# Mutating a nanobody against C-type lectin domain family 12 member B

The target was C-type lectin domain family 12 member B from Laurasiatheria, and the sequence used may represent only part of the protein.

Target sequence: MEEEFLKAQISNLLMTQGQIAIKLCRELIIHTSDHRCNPCPKTWQWYQKSCYYFATNEEKTWSNSRKNCMDKNSTLVKIDSLEEKDFLKSQPFPKFSFFWLGLSWDPSGRSWLWEDGSVPSPFLFGTKEYAQTNGSKRCAYFQKGNVYLSRCSAEISWVCEKTAALVKIDDLD

The binder was a nanobody (VHH) of 113 residues.

Starting sequence: QVQLQESGGGLVQAGGSLRLSCAASGNTSGINTMGWYRQAPGKEREFVAAIAEGIEPAYADSVKGRFTISRDNAKNTVYLQMNSLKPEDTAVYYCASRATQYWGQGTQVTVSS

Modelled complex:
């Protein structure tokens, strides 16, 4: 109990540091036009508080896509807002592609869950109902601004997401 | 390492039909998603249709109900059945796979009024 409380506090502090670093980097870019403080790795796209990796050259099952993201210290993309949904929709790379989201059916709780255990917002998925599994379709993918369901064994592209890294002033050289 | 070969293009009158084919050859293991783009003169290349095993086919709004994409996995071939063709469907049609990593050379479709 005390250890779990301390772990939660450490996680919150690390998240706050990342948010501050992002704010500082944005201020540097605005005032100096210096993009060297980009908090995202090379080949990842920066949007708001997150970095996105679009795996447009490979196709994998949901599980293998998830493992690929884990190997990159990330998770399959989670759509938290309409703005994030529009950002993903606007990207030129995936207009043709189907790509996995970090959304799957949890049979123990009989609900759709993001990888972090949160429930999906109804507005982010249009008018479709996601309260029930559609039989064998237990994983969700994104195509042209919409979320659809599929068998987790289908092999398609995917998107990884991670929180933008902390930026230290010394690392901006 | 993967070659895509389109065929089936041509000249057709409005209201007519054409069936495009795209055969994939070479190292086709791990290719699941295939589809079609088109490019009319003076316009950007636009999405038409895509298919992947286990995924519902996707279509551009402009072709829904008129075009049908299908595949023959044994032949590594994807088809685009184009019905009720309109002059605005005139374009070079390109086959693509693996999220636009591989492209064919294109096949011309011309729809006369």
């Amino acid at each position: 109990m005390e250890e779990e409380f301390l772990k939660a506090q450490i996680s919150n502090l690390l998240m706050t540091q990342g948010q501050i670093a992002i704010k500082l980097c944005r201020e540097l870019i605005i005032h100096t036009s210096d993009h060297r403080c980009n908090p995202c790795p090379k080949t990842w796209q920066w949007y708001q508080k997150s970095c996105y990796y679009f795996a447009t050259n490979e196709e994998k099952t949901w599980s293998n896509s998830r493992k690929n993201c884990m190997d990159k210290n990330s998770t399959l993309v989670k759509i938290d807002s309409l703005e994030e949904k529009d950002f993903l929709k606007s990207q030129p790379f995936p207009k043709f592609s189907f790509f996995w989201l970090g959304l799957s059916w949890d049979p123990s709780g009989r609900s759709w869950l993001w990888e972090d255990g949160s429930v999906p917002s109804p507005f982010l998925f249009g008018t479709k109902e996601y309260a029930q599994t559609n039989g064998s379709k237990r994983c969700a993918y994104f195509q042209k601004g919409n979320v659809y369901l599929s068998r987790c064994s289908a092999e398609i592209s995917w998107v990884c997401e991670k929180t933008a890294a902390l930026v230290k002033i010394d690392d901006l050289d | 390492q993967v070659q895509l070969q389109e065929s089936g293009g041509g000249l057709v009158q409005a209201g007519g039909s054409l069936r495009l084919s795209c055969a994939a050859s070479g190292n086709t293991s791990g290719i699941n998603t295939m589809g079609w783009y088109r490019q009319a003169p003076g316009k950007e290349r636009e999405f038409v249709a895509a298919i992947a095993e286990g995924i519902e086919p996707a279509y551009a709004d402009s072709v829904k109900g008129r075009f049908t994409i299908s595949r023959d996995n044994a032949k590594n071939t994807v088809y685009l059945q184009m019905n009720s063709l309109k002059p605005e469907d005139t374009a070079v049609y390109y086959c693509a796979s693996r999220a636009t990593q591989y492209w064919g050379q294109g096949t011309q479709v011309t729809v006369s009024s």

The site consisted mostly of target loops around T56–E59, F93–F98 and A154–S157, alongside the strand residues Y141, Q143 and S150. Numbering runs sequentially along each chain and follows no antibody scheme. All structures and outcomes here were computational predictions, not laboratory measurements.

## Step 1: R98A

Binder R98, in CDR3, lay against target N57. Swapped into the starting design, R98A boosted predicted binding, and this variant became the running best.

The alanine touched target E59 and F96. Backbone hydrogen bonds appeared from binder S97 and T100 to target K95, and from binder Q101 to target N57, although some packing against target F96 and F98 was lost. Removing the long side chain probably let CDR3 settle closer.

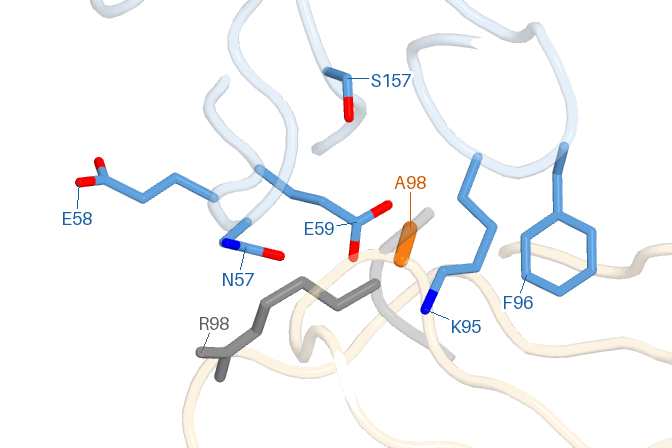
R98A near target N57, E59, K95 and F96, with the old side chain gray, the new one orange and target residues blue. Dashes in these pictures mark polar contacts in a single prediction; the text counts only contacts that most of the models share.

## Step 2: A50I and A96F

Binder A50 (CDR2) touched target F96 and F98, and binder A96 (CDR3) touched target F96. With A50I and A96F, predicted binding held steady, so the running best stayed.

The isoleucine met target S97 and F98, while the new phenylalanine found no lasting partner. Gains and losses elsewhere, including a lost backbone hydrogen bond to target K95, may have cancelled out.

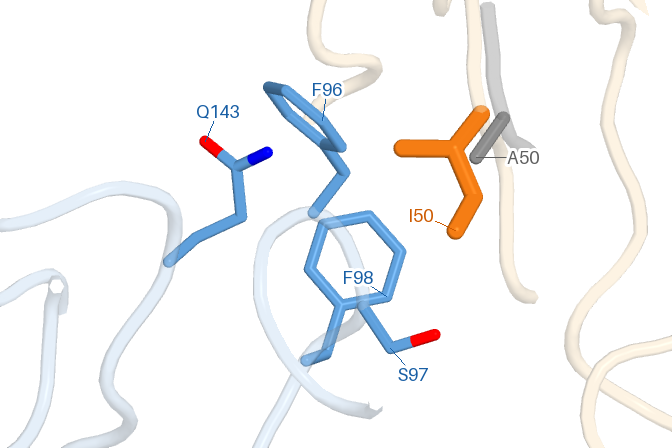
A50I beside target F96, S97, F98 and Q143.

## Step 3: Q101R

Binder Q101 (CDR3) hydrogen-bonded to target N57 through its backbone. With Q101R in place, the target was predicted to be engaged about as well as by the running best, which was retained.

Arginine kept that bond. A main-chain interaction can survive a change of side chain, which likely explained the tolerance.

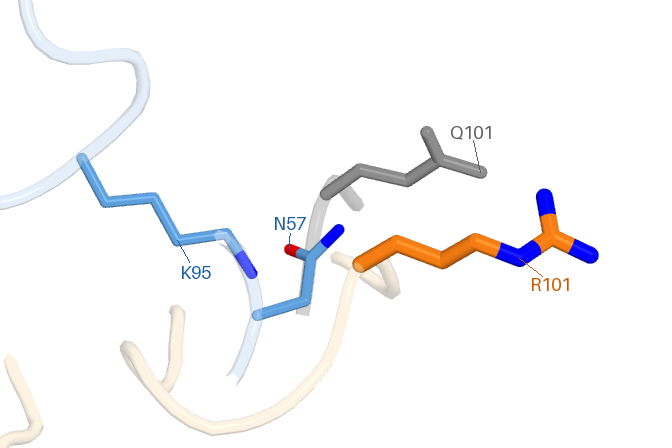
Q101R with target N57 and K95.

## Step 4: T33R and A50L

Binder T33 (CDR1) hydrogen-bonded to target E59 through both backbone and side chain. Like binder A50, it also rested against target F96 and F98. Relative to the running best, T33R with A50L was predicted to strongly disfavor complex formation, and the pair was dropped.

No reliable binding arrangement emerged. Crowding near the target's phenylalanines was plausible, but the blame could not be assigned to either mutation.

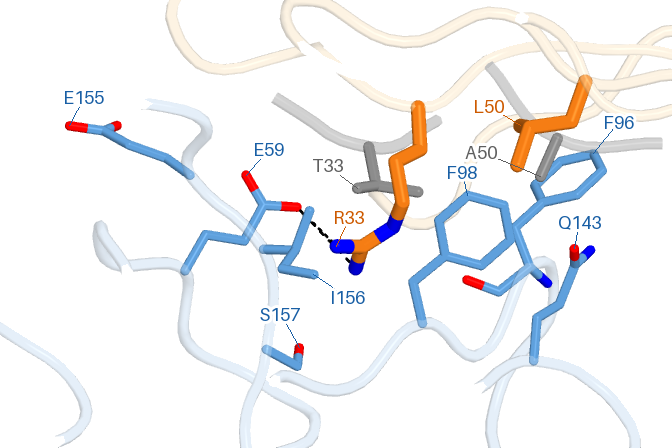
T33R and A50L near target E59, F96, F98 and E155.

## Step 5: T33W

Binder T33, lying between target E59 and the two phenylalanines, was now mutated alone. The binder with T33W was predicted to underperform the running best by a wide margin and was discarded.

Again the complex could not be placed with confidence. Tryptophan removed the hydroxyl that had bonded to target E59, and its ring was probably too large for the space.

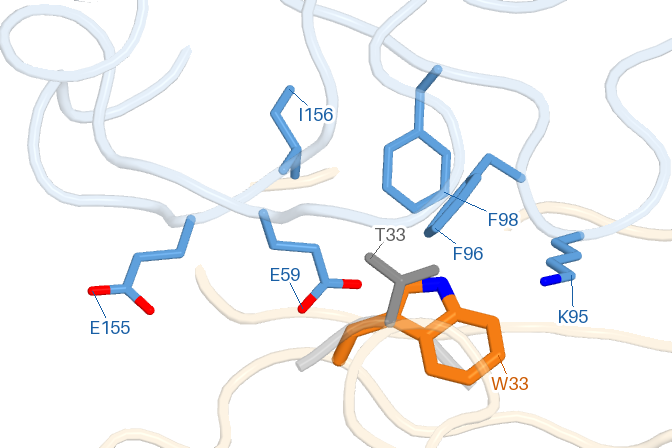
T33W among target E59, F96, F98 and I156.

## Step 6: G54S

Binder G54 (CDR2) made a backbone hydrogen bond to target S150. Swapped into the running best, G54S did not appreciably alter predicted binding and was not kept.

Serine preserved the bond and added no contact, suggesting that this position did not require glycine.

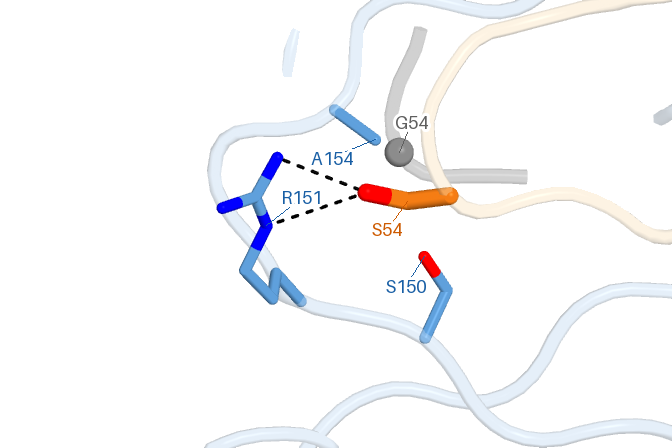
G54S beside target S150, R151 and A154.

## Step 7: N32V and E53D

Binder N32 (CDR1) lay against target E155, bonding to that residue's backbone and, through its own backbone, to target E59. Binder E53 (CDR2) only grazed target A154. With N32V and E53D, modelled binding dropped sharply, and the running best stood.

Valine touched target E59 and E155 without hydrogen-bonding to either, while aspartate remained peripheral. Binder Y37 gained a bond to the backbone of target K95. Losing polar contacts between acidic residues was the likelier cause of the drop, though N32V was not tested alone.

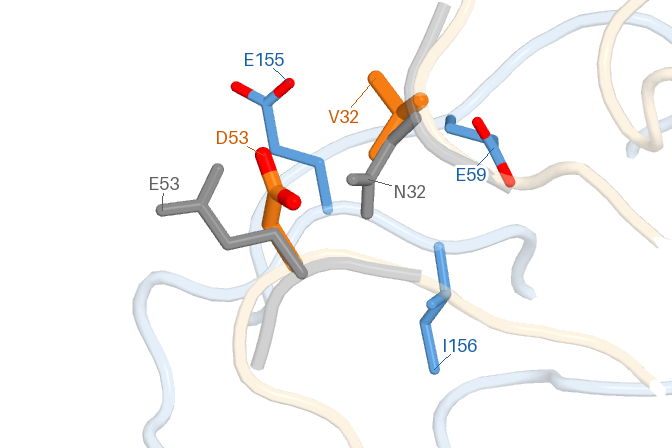
N32V and E53D, with target E59, E155 and I156.

## Step 8: A50Q and E53D

Binder A50 sat against target F96 and F98, and binder E53 at the fringe near target A154. With A50Q and E53D in place, the target was predicted to be engaged worse than by the running best, so neither was adopted.

Glutamine touched the same rings, aspartate brushed target R151 and A154, and binder Y37 again bonded to target K95. A polar amide may have suited the aromatic patch poorly, but E53D, shared with step 7, could also have contributed.

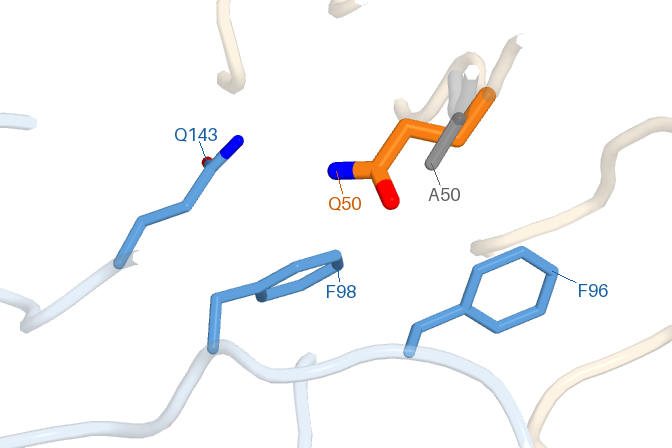
A50Q against target F96, F98 and Q143.

## Step 9: G35I and A99Y

Binder G35 (CDR1) had only slight contact with target F96, as did binder A99 (CDR3) with target N57 and E59. Relative to the running best, G35I with A99Y seemed to disfavor the modelled complex, and both were set aside.

Isoleucine reached target F96, and tyrosine covered target T56, N57 and E59. However, binder A96 left target F96, and the backbone bonds from binder S97 and T100 to target K95 vanished. The added bulk may have displaced CDR3.

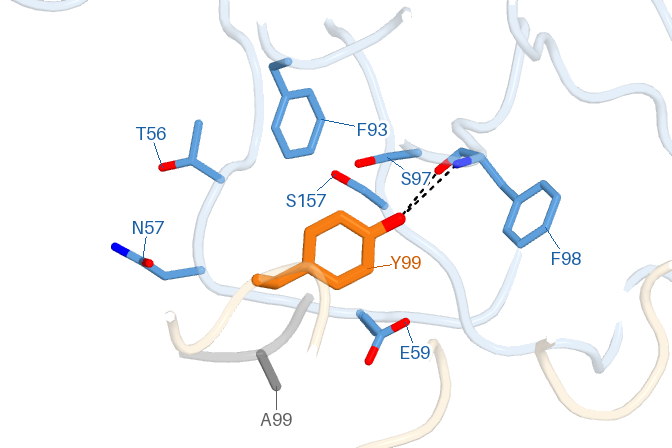
A99Y near target T56, N57, E59 and F93.

## Step 10: I55R

Binder I55 (CDR2) nestled among target F98, Y141, A154 and I156. The binder with I55R was predicted to fall far short of the running best and was rejected.

The prediction gave no dependable docking arrangement. A long, charged side chain was probably incompatible with this largely hydrophobic pocket.

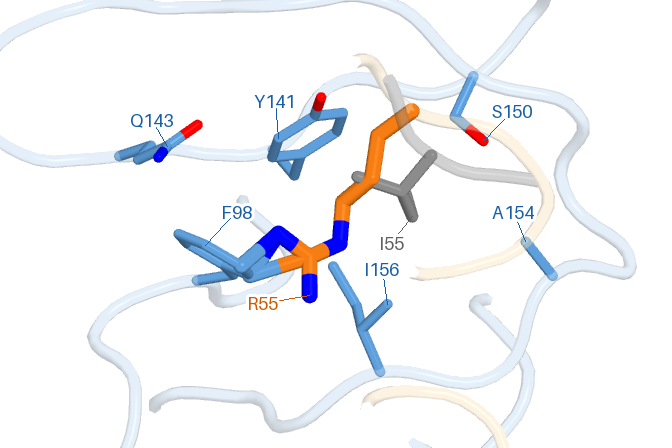
I55R among target F98, Y141, A154 and I156.

## Step 11: A58V

Binder A58 (CDR2) touched target F98. Swapped into the running best, A58V left predicted binding essentially unchanged and was not carried forward.

Valine kept that contact and reached target Q143, and the bond from binder Y37 to target K95 reappeared. There was apparently room for a larger group, but the extra contacts brought no evident benefit.

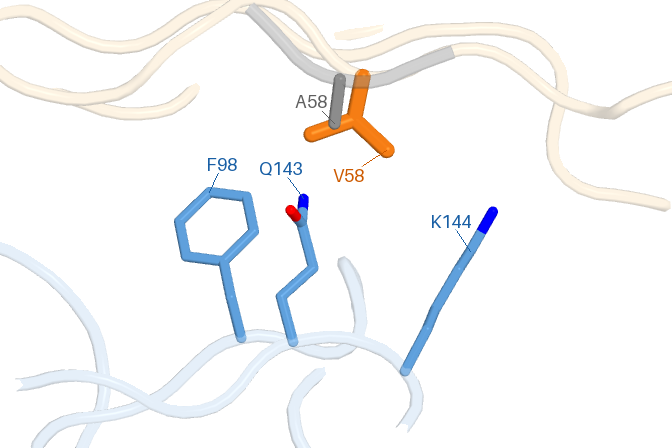
A58V beside target F98, Q143 and K144.

## Step 12: G35L and G54D

Binder G35 skimmed target F96, and binder G54 bonded to target S150 through its backbone. With G35L and G54D, predicted binding rose, making this variant the running best.

The binder shifted on the target. Leucine met target S97, while aspartate kept the backbone bond and touched target A154. Binder Y37 bonded to the backbone of target K95, and binder A52 and Q101 reached target F98 and F93, respectively. Some contacts with target F96 and K144 were lost. The new seating may have fitted better, but neither mutation could be credited separately.

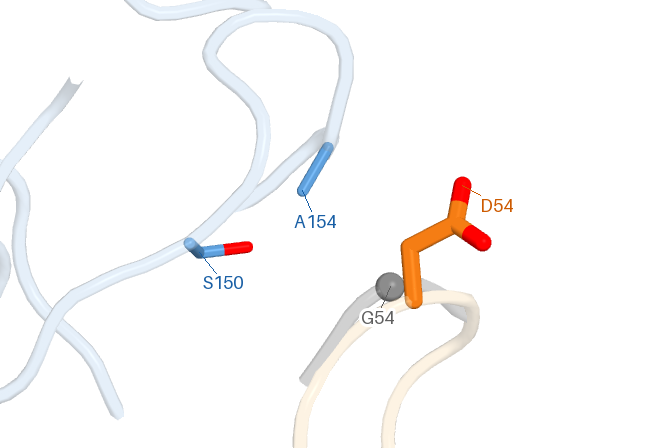
G54D next to target S150 and A154.

## Step 13: T33N

Binder T33 still held target E59 through backbone and side chain, and touched target F98. With T33N in place, the target was predicted to be engaged far worse than by the running best, which stayed.

Asparagine kept the backbone bond and touched target S97 and F98, but the side-chain bond to target E59 disappeared, as did the bond from binder Y37 to target K95. Together with step 5, this suggested that threonine's compact shape and hydroxyl placement mattered, beyond polarity alone.

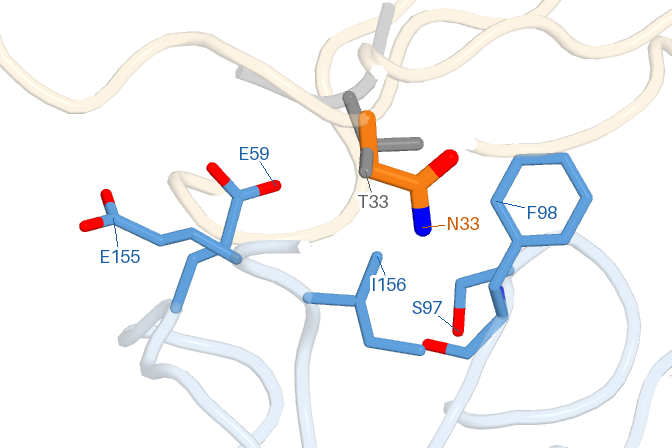
T33N near target E59, S97 and F98.

## Step 14: T100G

Binder T100 (CDR3) now lay only loosely against target T56 and N57. Relative to the running best, T100G was predicted to favor complex formation, and it was carried forward.

Glycine formed a backbone-to-backbone hydrogen bond with target T56. Its flexibility and lack of a side chain probably allowed the main chains to meet.

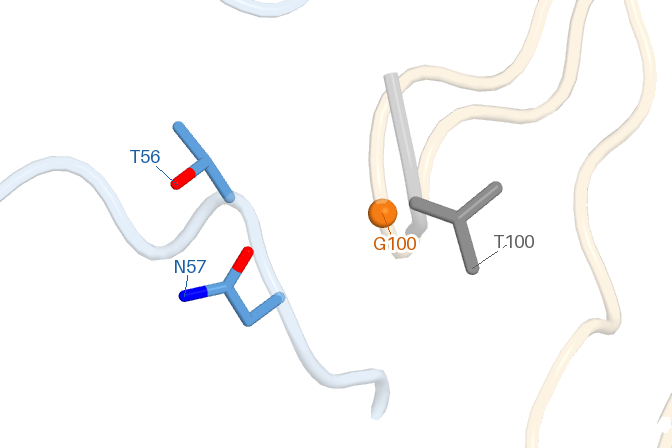
T100G beside target T56 and N57.

## Step 15: L35G and A98L

Binder L35 rested on target S97, and binder A98 lightly touched target T56, E59, P94, S97 and S157. The binder with L35G and A98L was predicted to underperform the running best severely and was not kept.

Glycine made no persistent contact, and the new leucine met target N57 and E59. Binder A99 lost target E58 and E59, and the bond from binder G100 to target T56 broke. Bulk at binder position 98 may have pushed CDR3 away, consistent with step 1, although removing L35 could also have mattered.

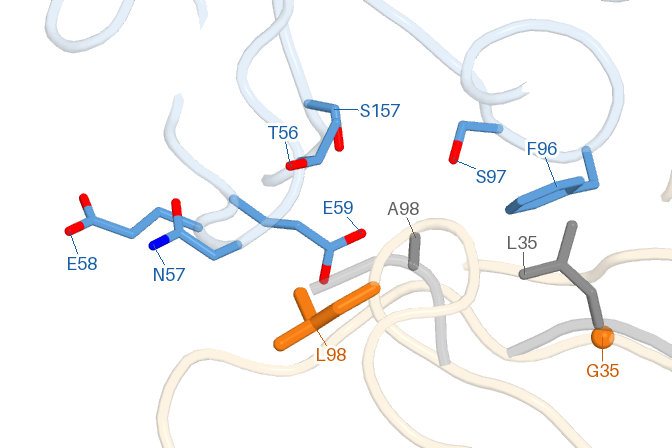
A98L and L35G near target T56, N57, E59 and S97.

## The resulting design

The overall best came from step 14 and carried G35L, G54D, R98A and T100G. It was predicted to bind far better than the starting design, with a confidently modelled interface.

Final sequence: QVQLQESGGGLVQAGGSLRLSCAASGNTSGINTMLWYRQAPGKEREFVAAIAEDIEPAYADSVKGRFTISRDNAKNTVYLQMNSLKPEDTAVYYCASAAGQYWGQGTQVTVSS

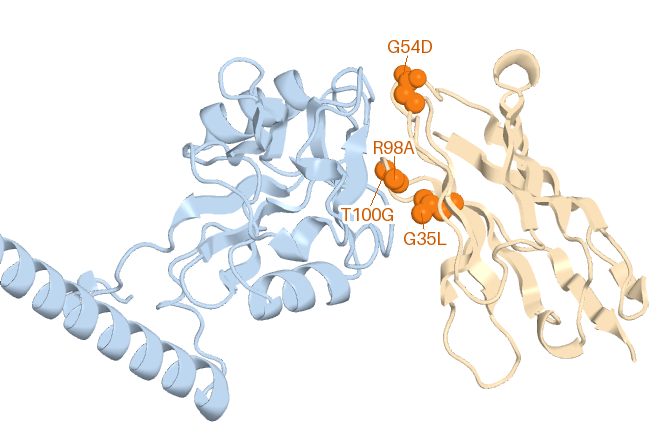
The whole final complex, with the target pale blue, the binder pale orange and side chains that differ from the start as orange spheres.

## What this target wanted from a binder

The predictions favored polar contacts from CDR1 and hydrophobic packing from CDR2. Binder T33 supplied a compact hydrogen-bonding side chain for target E59, and binder N32 probably helped by bonding to target E59 and E155. Binder I55 filled the pocket of target F98, Y141, A154 and I156. Binder A50, A52 and A58 lined target F98, while the framework's F47 and Y37 met target F96 and K95, respectively.

In CDR3, the predictions favored small residues near target T56–E59: alanine at binder position 98 and glycine at 100. Binder L35 and D54 were favored as a pair. Arginine at binder position 101, serine at 54 and valine at 58 were tolerated without gain.

The clearest changes to avoid were tryptophan or asparagine at binder position 33 and arginine at 55. Valine at 32, glutamine at 50, aspartate at 53 and bulk at 98 or 99 were also suspect, though much of that evidence came from paired mutations. Added contact alone did not reliably improve predicted binding, especially when hydrogen bonds were lost in exchange.